Our target is a phage head-tail adapter protein, with this sequence: MNHRFNTPLSVYRVTGKKDSDDLFSDRKSTKAGDYKCFVVKTETSEKTDEKPVLYIIKKTIGLLKSADVKLSDEILLLGRRYLVIDMIPRRYWREIQAACEVKGSERS

Our starting design is a minibinder of 72 residues: MSEVDRLIYALLRVYKKAGKIDKELADAVALALARIKRLLGEGRDDEALRYAKRFLREFEKRYREAARRHNQ

Here is the predicted structure of the unmutated complex.
Amino acid sequence: MNHRFNTPLSVYRVTGKKDSDDLFSDRKSTKAGDYKCFVVKTETSEKTDEKPVLYIIKKTIGLLKSADVKLSDEILLLGRRYLVIDMIPRRYWREIQAACEVKGSERS
Amino acid sequence: MSEVDRLIYALLRVYKKAGKIDKELADAVALALARIKRLLGEGRDDEALRYAKRFLREFEKRYREAARRHNQ
């Protein structure tokens, strides 16, 4: 029983190339799938050597092996978009690591 | 596959290698990847490409220094 896989996660994948001649088109992400996951851990790191202060939120996420997630995909998880940066096989599930950049306040 | 996409995949491989020796290096690569993604989402492809190239050049020096310390 996969009760731990109960957090919604949507996967978006870039389609369409920049070299399109469509002057009003940006690079597009289209939804590649909806899955259930569980969050293994969340790590927040601060980069302070430049202004503005930037934060990285990195999540380690467990997914069923049937989930179609690839490196460089975007995921929508708990209201925030992340870039998939790593994939780690496990015995019974797949782990991914995904990260996003969050700008800190310029004020403390 | 575009040039910036090739650089993104290079950075993804570098992230994995950096994570084995120094967490702060790995975090720097994760930040770079997230920034490149943001720039691409804003349609700033040339800026994303220039940033990715500059980051990879500068990162090689940091990686070599960290690898030296790790192997001591």

The site lies mostly on the target's strands. It offers nonpolar side chains, including L54, I56, L83, I85 and A99, among charged ones such as K47, K58, D86 and E101, with R27 on a nearby loop. The binder meets this surface with its first two helices.

Each round makes an edit to the working design, the best one so far. All the structures and outcomes we discuss are computed, not measured.

## Round 1: position 38

We begin on the binder's second helix, with R to K at position 38. The arginine forms a salt bridge with the target's E101.

The edit is predicted to destabilize the complex, so we keep arginine. The variant has no reliable modelled pose, which leaves us to infer a reason. Lysine preserves the charge, but may lack the reach and hydrogen-bonding geometry that this pairing needs.

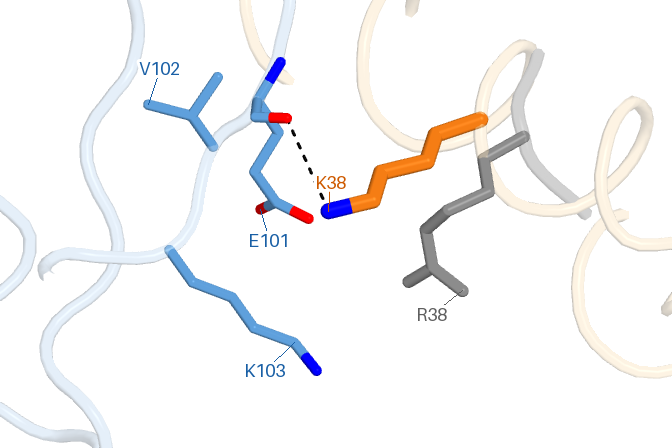
R to K at position 38, with the old side chain gray, the new one orange, and target residues E101, V102 and K103 blue. Dashes in these pictures mark polar contacts in a single prediction; the text follows the consensus of the predictions, so the two can differ.

## Round 2: position 15

On the first helix, we try Y to E at position 15. The tyrosine hydrogen-bonds to the target's K58 and Q97 and rests against its I85 and D86.

The prediction is a less stable complex, and Y15 stays. We cannot place this variant with confidence, but glutamate plausibly gives up the ring's packing while bringing negative charge toward the target's D86.

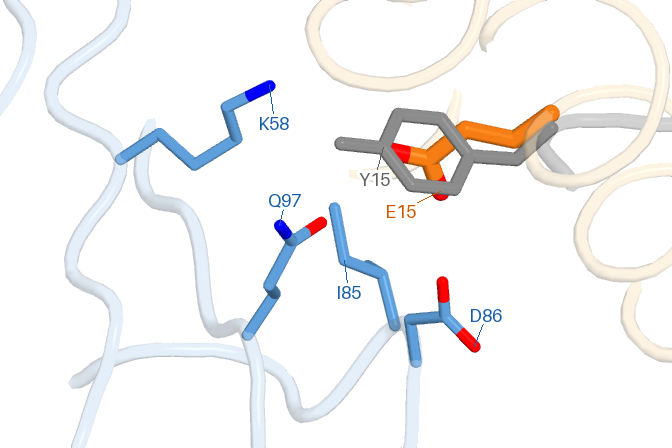
Y to E at position 15, overlaid on the earlier pose, with target K58, I85, D86 and Q97.

## Round 3: position 34

Now consider A to R at position 34. This small second-helix residue sits against the target's C100 and E101.

Arginine is predicted to destabilize the complex, and we drop it. No dependable arrangement emerges. Although the target's E101 offers an opposite charge, there is probably too little room for so long a side chain.

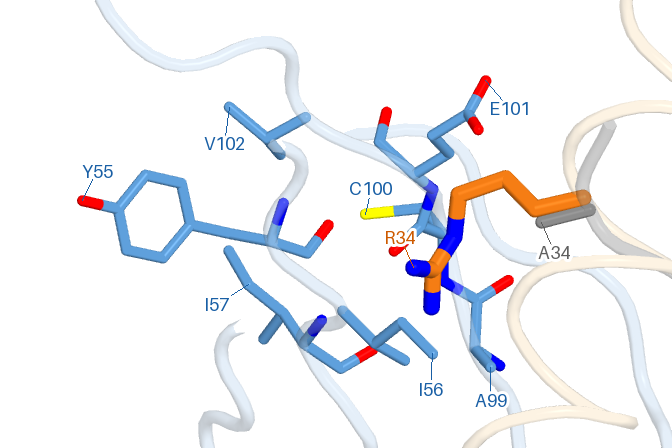
A to R at position 34, overlaid on the earlier pose, with target residues including I56, A99, C100 and E101.

## Round 4: position 30

One helical turn earlier comes A to Y at position 30, where the alanine only grazes the target's I85 and A99.

We keep alanine, because the edit is predicted to destabilize the complex. The variant's placement is uncertain, though crowding is a likely cause. Light contact need not mean there is space for an aromatic ring.

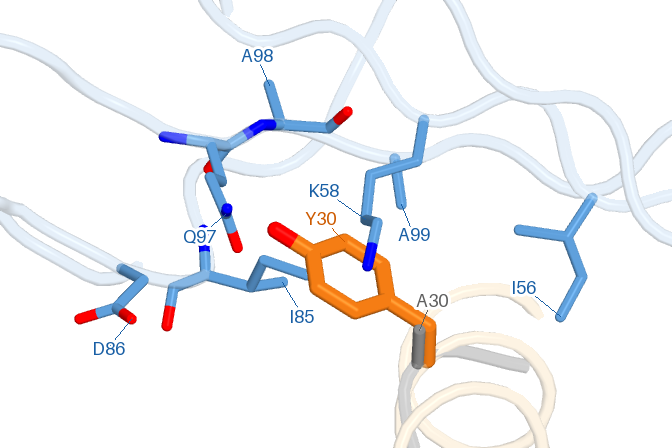
A to Y at position 30, overlaid on the earlier pose, with target residues including I56, I85 and A99.

## Round 5: position 33

What about L to F at position 33? This second-helix leucine lies against the target's L83 and I85.

The swap is predicted to destabilize the complex, so leucine remains. Without a trustworthy pose, we can only suspect shape. Both residues are nonpolar, but a flat, rigid ring may fit this patch less well than a branched chain.

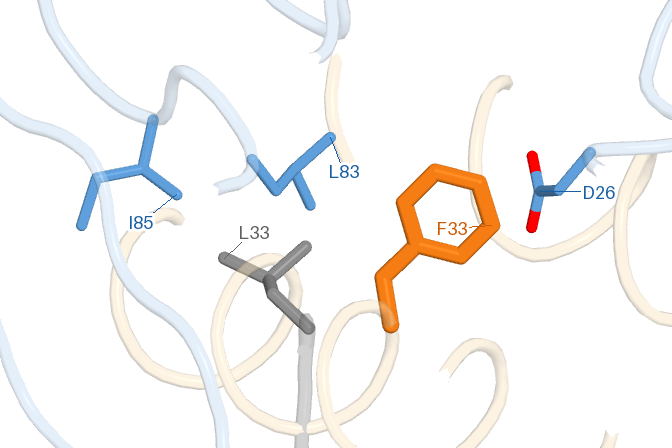
L to F at position 33, beside target D26, L83 and I85.

## Round 6: position 38

We return to the arginine that pairs with the target's E101, this time with R to W at position 38.

Tryptophan is predicted to destabilize the complex and is set aside. Its contacts are unresolved, but a neutral ring cannot make a salt bridge. Together with lysine, it suggests that both charge and shape matter here.

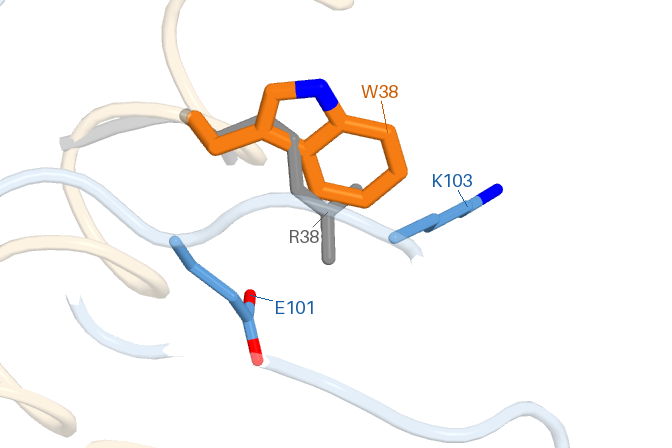
R to W at position 38, near target E101 and K103.

## Round 7: position 35

Next is R to Q at position 35. This second-helix arginine also forms a salt bridge with the target's E101.

The computed complex loses stability, and we retain R35. There is no firm pose to inspect. Glutamine can still hydrogen-bond, but being shorter and neutral, it probably cannot replace the attraction between opposite charges.

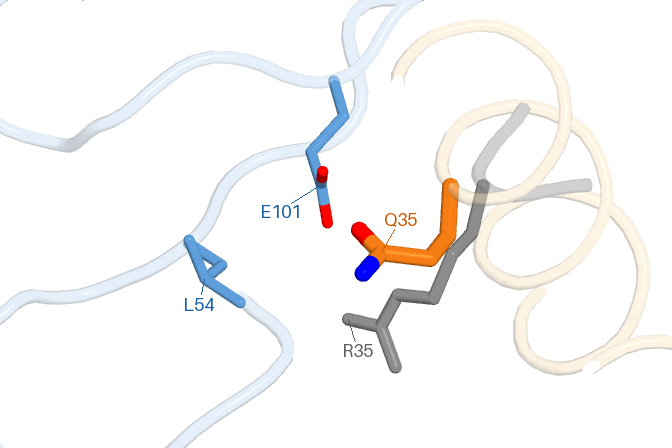
R to Q at position 35, with target L54 and E101.

## Round 8: position 5

Near the start of the first helix, we make D to W at position 5. The aspartate has a salt bridge to R27 on the target's loop.

This is predicted to destabilize the complex, so we leave it behind. Where the variant sits is unclear. Losing the negative charge could be responsible, as could adding a bulky ring beside the loop.

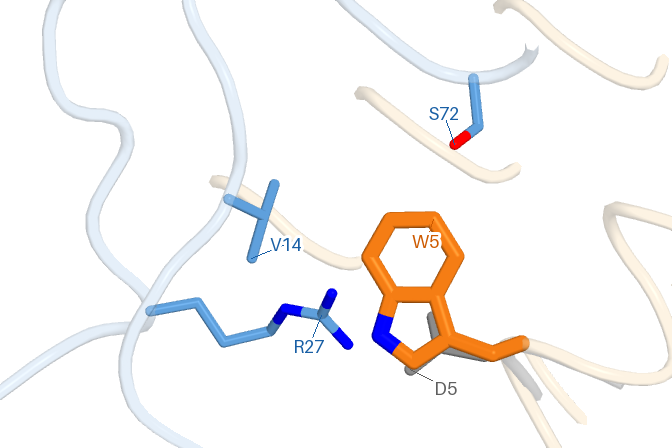
D to W at position 5, overlaid on the earlier pose, with target V14, R27 and S72.

## Round 9: position 28

Take A to L at position 28, on the second helix. The alanine makes only glancing contact with the target's K47.

Leucine is predicted to destabilize the complex, and we do not keep it. We get no reliable view of its contacts. A larger nonpolar group may be a poor neighbour for the charged tip of that lysine.

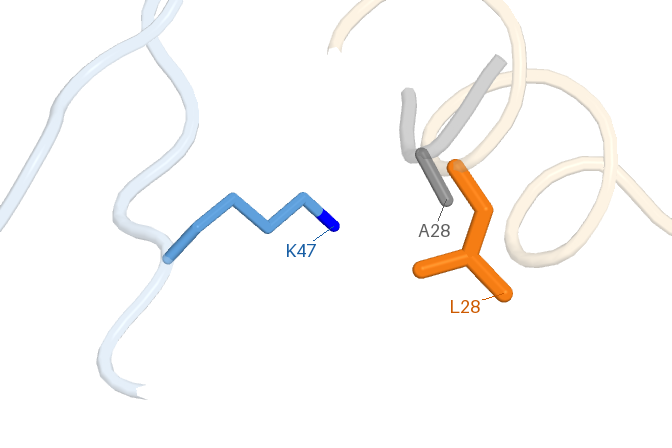
A to L at position 28, next to target K47.

## Round 10: position 12

Here the edit is L to P at position 12. From within the first helix, the leucine nestles against the target's L71 and I85.

The complex is predicted to be destabilized, and L12 stays. The pose is uncertain, but general chemistry suggests a cause. Proline lacks the backbone hydrogen-bond donor a helix uses, and it also offers less surface for packing.

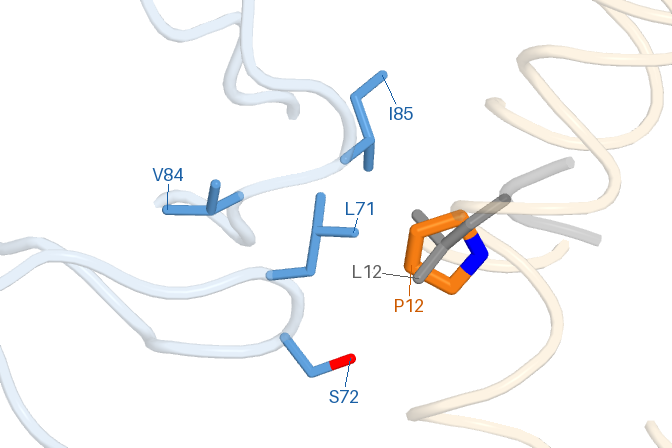
L to P at position 12, with target L71, S72, V84 and I85.

## Round 11: position 27

We move to D to E at position 27. This second-helix aspartate hydrogen-bonds to the target's S45 and forms a salt bridge with its K58.

Glutamate is predicted to destabilize the complex, so the working design is still our starting sequence. No clear pose is available. Since the charge is unchanged, the extra length is the likely difficulty.

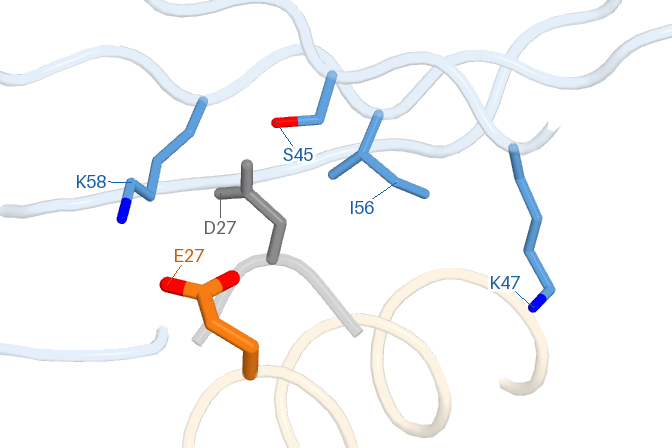
D to E at position 27, among target S45, K47, I56 and K58.

## Round 12: position 28

Next door, we try A to D at position 28, replacing the alanine that brushes the target's K47.

This edit is predicted to stabilize the complex, and D28 enters the working design. The aspartate forms a salt bridge with that lysine. Recall that leucine fared worse here, which suggests the benefit comes from complementary charge more than from added size.

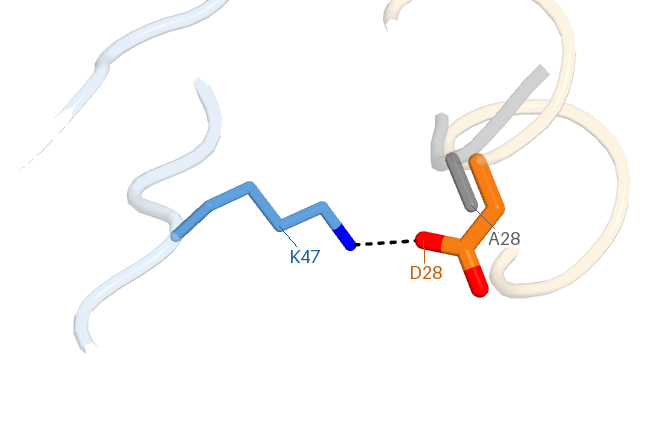
A to D at position 28, next to target K47.

## Round 13: position 5

Now we make D to E at position 5. In the current working design, this aspartate only just reaches the target's R27.

Predicted stability is about the same, so we keep D5. Glutamate does lie against the target's R27, and the binder's A34 gains contact with target C100. However, binder D45 comes near the like-charged target D26. These effects may cancel, or each may simply be small.

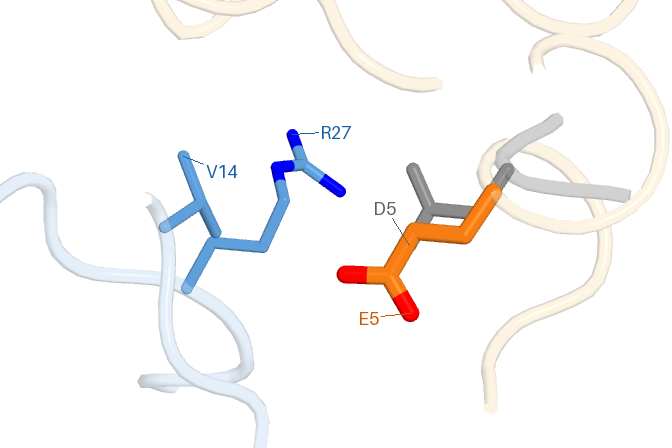
D to E at position 5, with target V14 and R27.

## Round 14: position 19

At the end of the first helix comes G to S at position 19. The glycine has no consistent contact with the target.

Serine is predicted to stabilize the complex, and we carry it forward with D28. It has no lasting target contact either, so the contacts do not explain the result. An effect on the local backbone is one possibility.

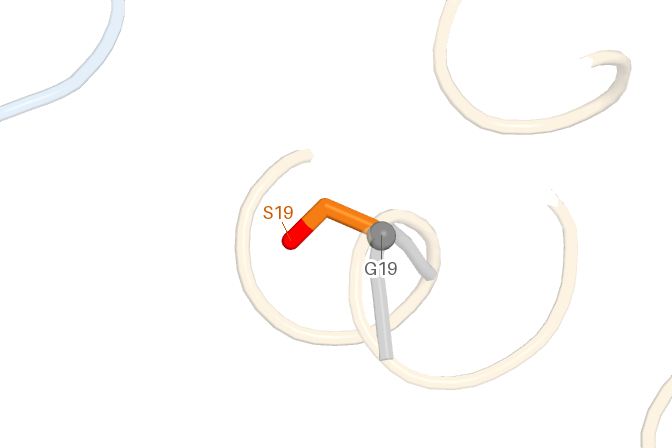
G to S at position 19, with no target residue close enough to draw.

## Round 15: position 55

We turn to the third helix for F to M at position 55. The phenylalanine makes no sustained contact with the target.

The prediction is a more stable complex, and M55 joins the working design. Methionine also stays off the interface, while the binder's Y9 regains a hydrogen bond to the target's S72. Altered packing between the binder's helices might be responsible, but that is conjecture.

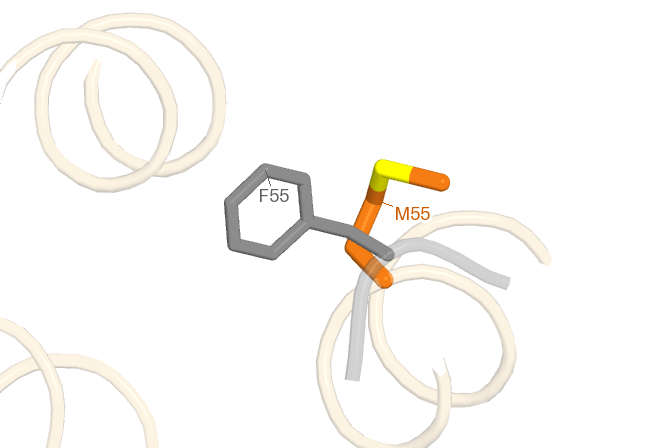
F to M at position 55, with no target residue within drawing range.

## Round 16: position 34

Back on the second helix, we try A to V at position 34. At this stage, the alanine lightly touches the target's L83 and E101.

Valine is predicted to stabilize the complex, so we adopt it. It settles against the target's L83 and A99, although binder Y9 loses its bond to target S72, and binder L31 and K37 lose packing against target K47 and E74, respectively. A compact nonpolar group probably fills a space that could not take arginine.

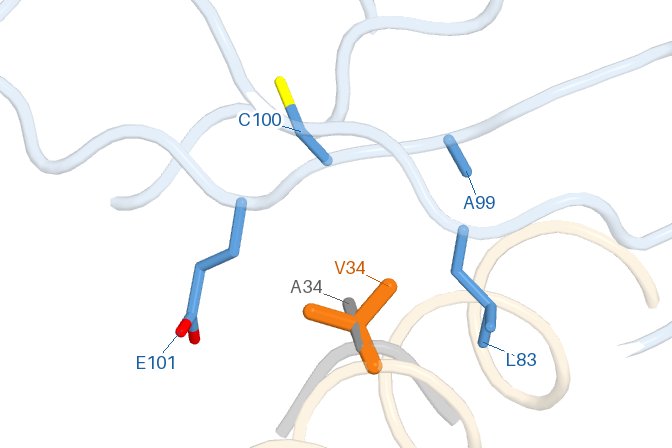
A to V at position 34, among target L83, A99, C100 and E101.

## Round 17: position 40

Farther along that helix is L to Q at position 40. The leucine leans on the target's R27.

The edit leaves predicted stability essentially unchanged, and L40 stays. Glutamine makes no persistent target contact, but hydrogen bonds appear from binder Y9 to target S72 and from binder K16 to the backbone of target M87. Either these compensate, or the leucine's contact contributes little.

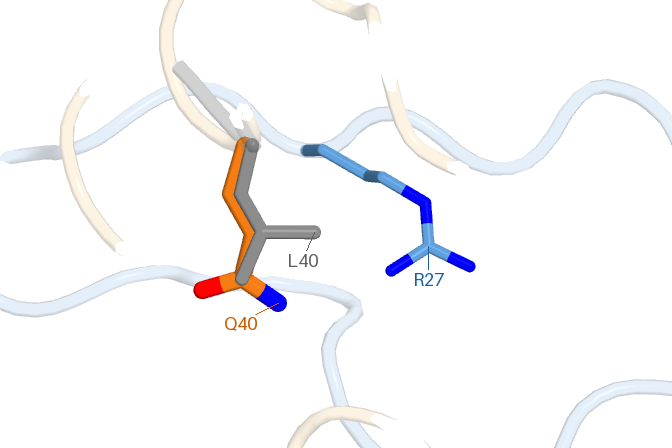
L to Q at position 40, near target R27.

## Round 18: position 34

Consider V to I at position 34, which adds a carbon to the valine lying against the target's L83 and A99.

We see no clear change in predicted stability and keep valine. Isoleucine holds those contacts and also reaches the target's C100 and E101. Binder K16 gains a hydrogen bond to the backbone of target M87, while binder K23 approaches the like-charged target K58. The space appears to tolerate the extra carbon without a net benefit.

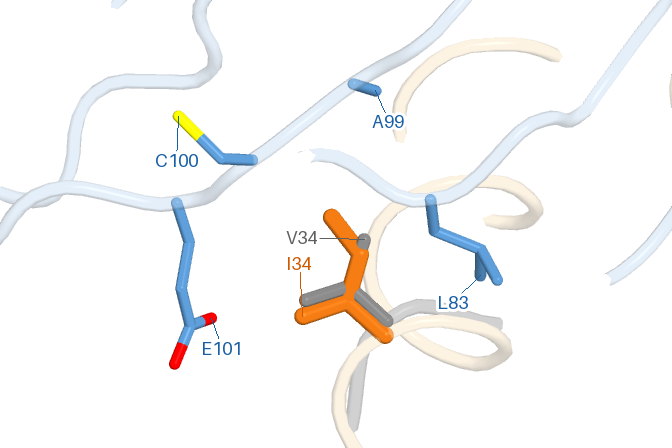
V to I at position 34, among target L83, A99, C100 and E101.

## Round 19: position 27

Now take D to T at position 27. The aspartate hydrogen-bonds to the target's S45, rests on its I56 and forms a salt bridge with its K58.

The complex is predicted to be about equally stable, so D27 remains. Threonine only skims the target's S45 and I56. Binder K23 trades its bond to target S45 for a salt bridge with target E43, and binder Y9 and K16 gain hydrogen bonds to target S72 and the M87 backbone, respectively. These shifts may make up for the loss. Extra length seems less tolerable here than lost charge, though glutamate was tried in an earlier design.

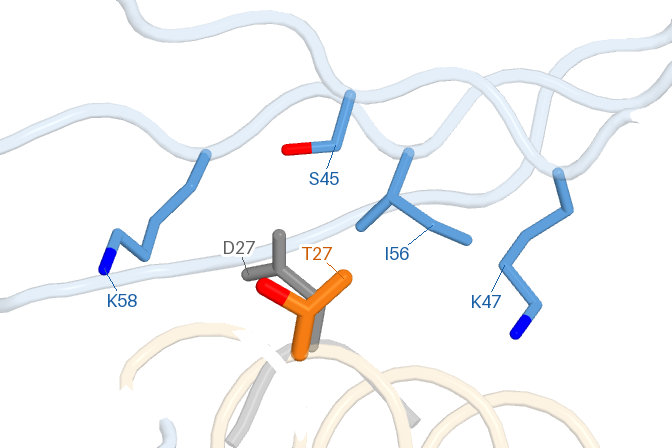
D to T at position 27, among target S45, K47, I56 and K58.

## The design and its lessons

The best design overall is the one from round 16, which carries S19, D28, V34 and M55: MSEVDRLIYALLRVYKKASKIDKELADDVALALVRIKRLLGEGRDDEALRYAKRMLREFEKRYREAARRHNQ

It is predicted to form a far more stable complex than the starting design, and its interface is modelled with confidence.

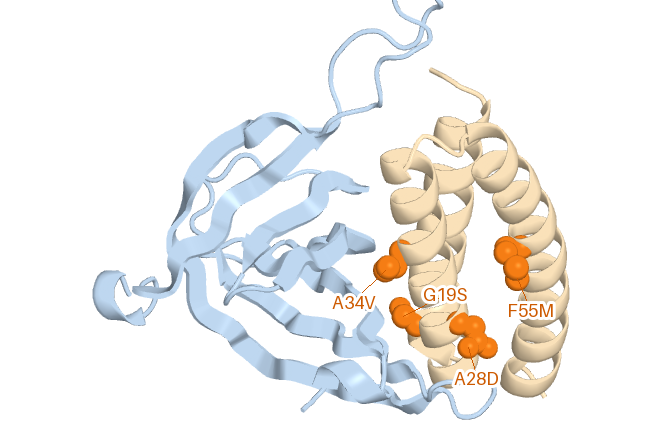
The whole final complex, with the target pale blue, the binder pale orange, and side chains that differ from the start as orange spheres.

So what does this target want? At its nonpolar strand surface, the predictions favor closely fitted binder side chains: leucines at 12 and 33, a small alanine at 30, and valine or isoleucine at 34. Tyrosine at 15 combines packing with hydrogen bonds to the target's K58 and Q97.

Around that patch, they favor complementary charges, with binder arginines at 35 and 38 facing the target's E101 and an aspartate at 28 facing its K47. There is some latitude elsewhere in the binder: aspartate or glutamate at 5, aspartate or threonine at 27, and leucine or glutamine at 40. Away from the interface, S19 and M55 are favored for reasons that remain unclear.

The predictions argue against bulky residues at binder positions 5, 30 and 34, phenylalanine at 33, leucine at 28, glutamate at 15 or 27, and proline at 12. They also favor leaving both arginines in place, since at 38 even lysine is predicted to destabilize the complex.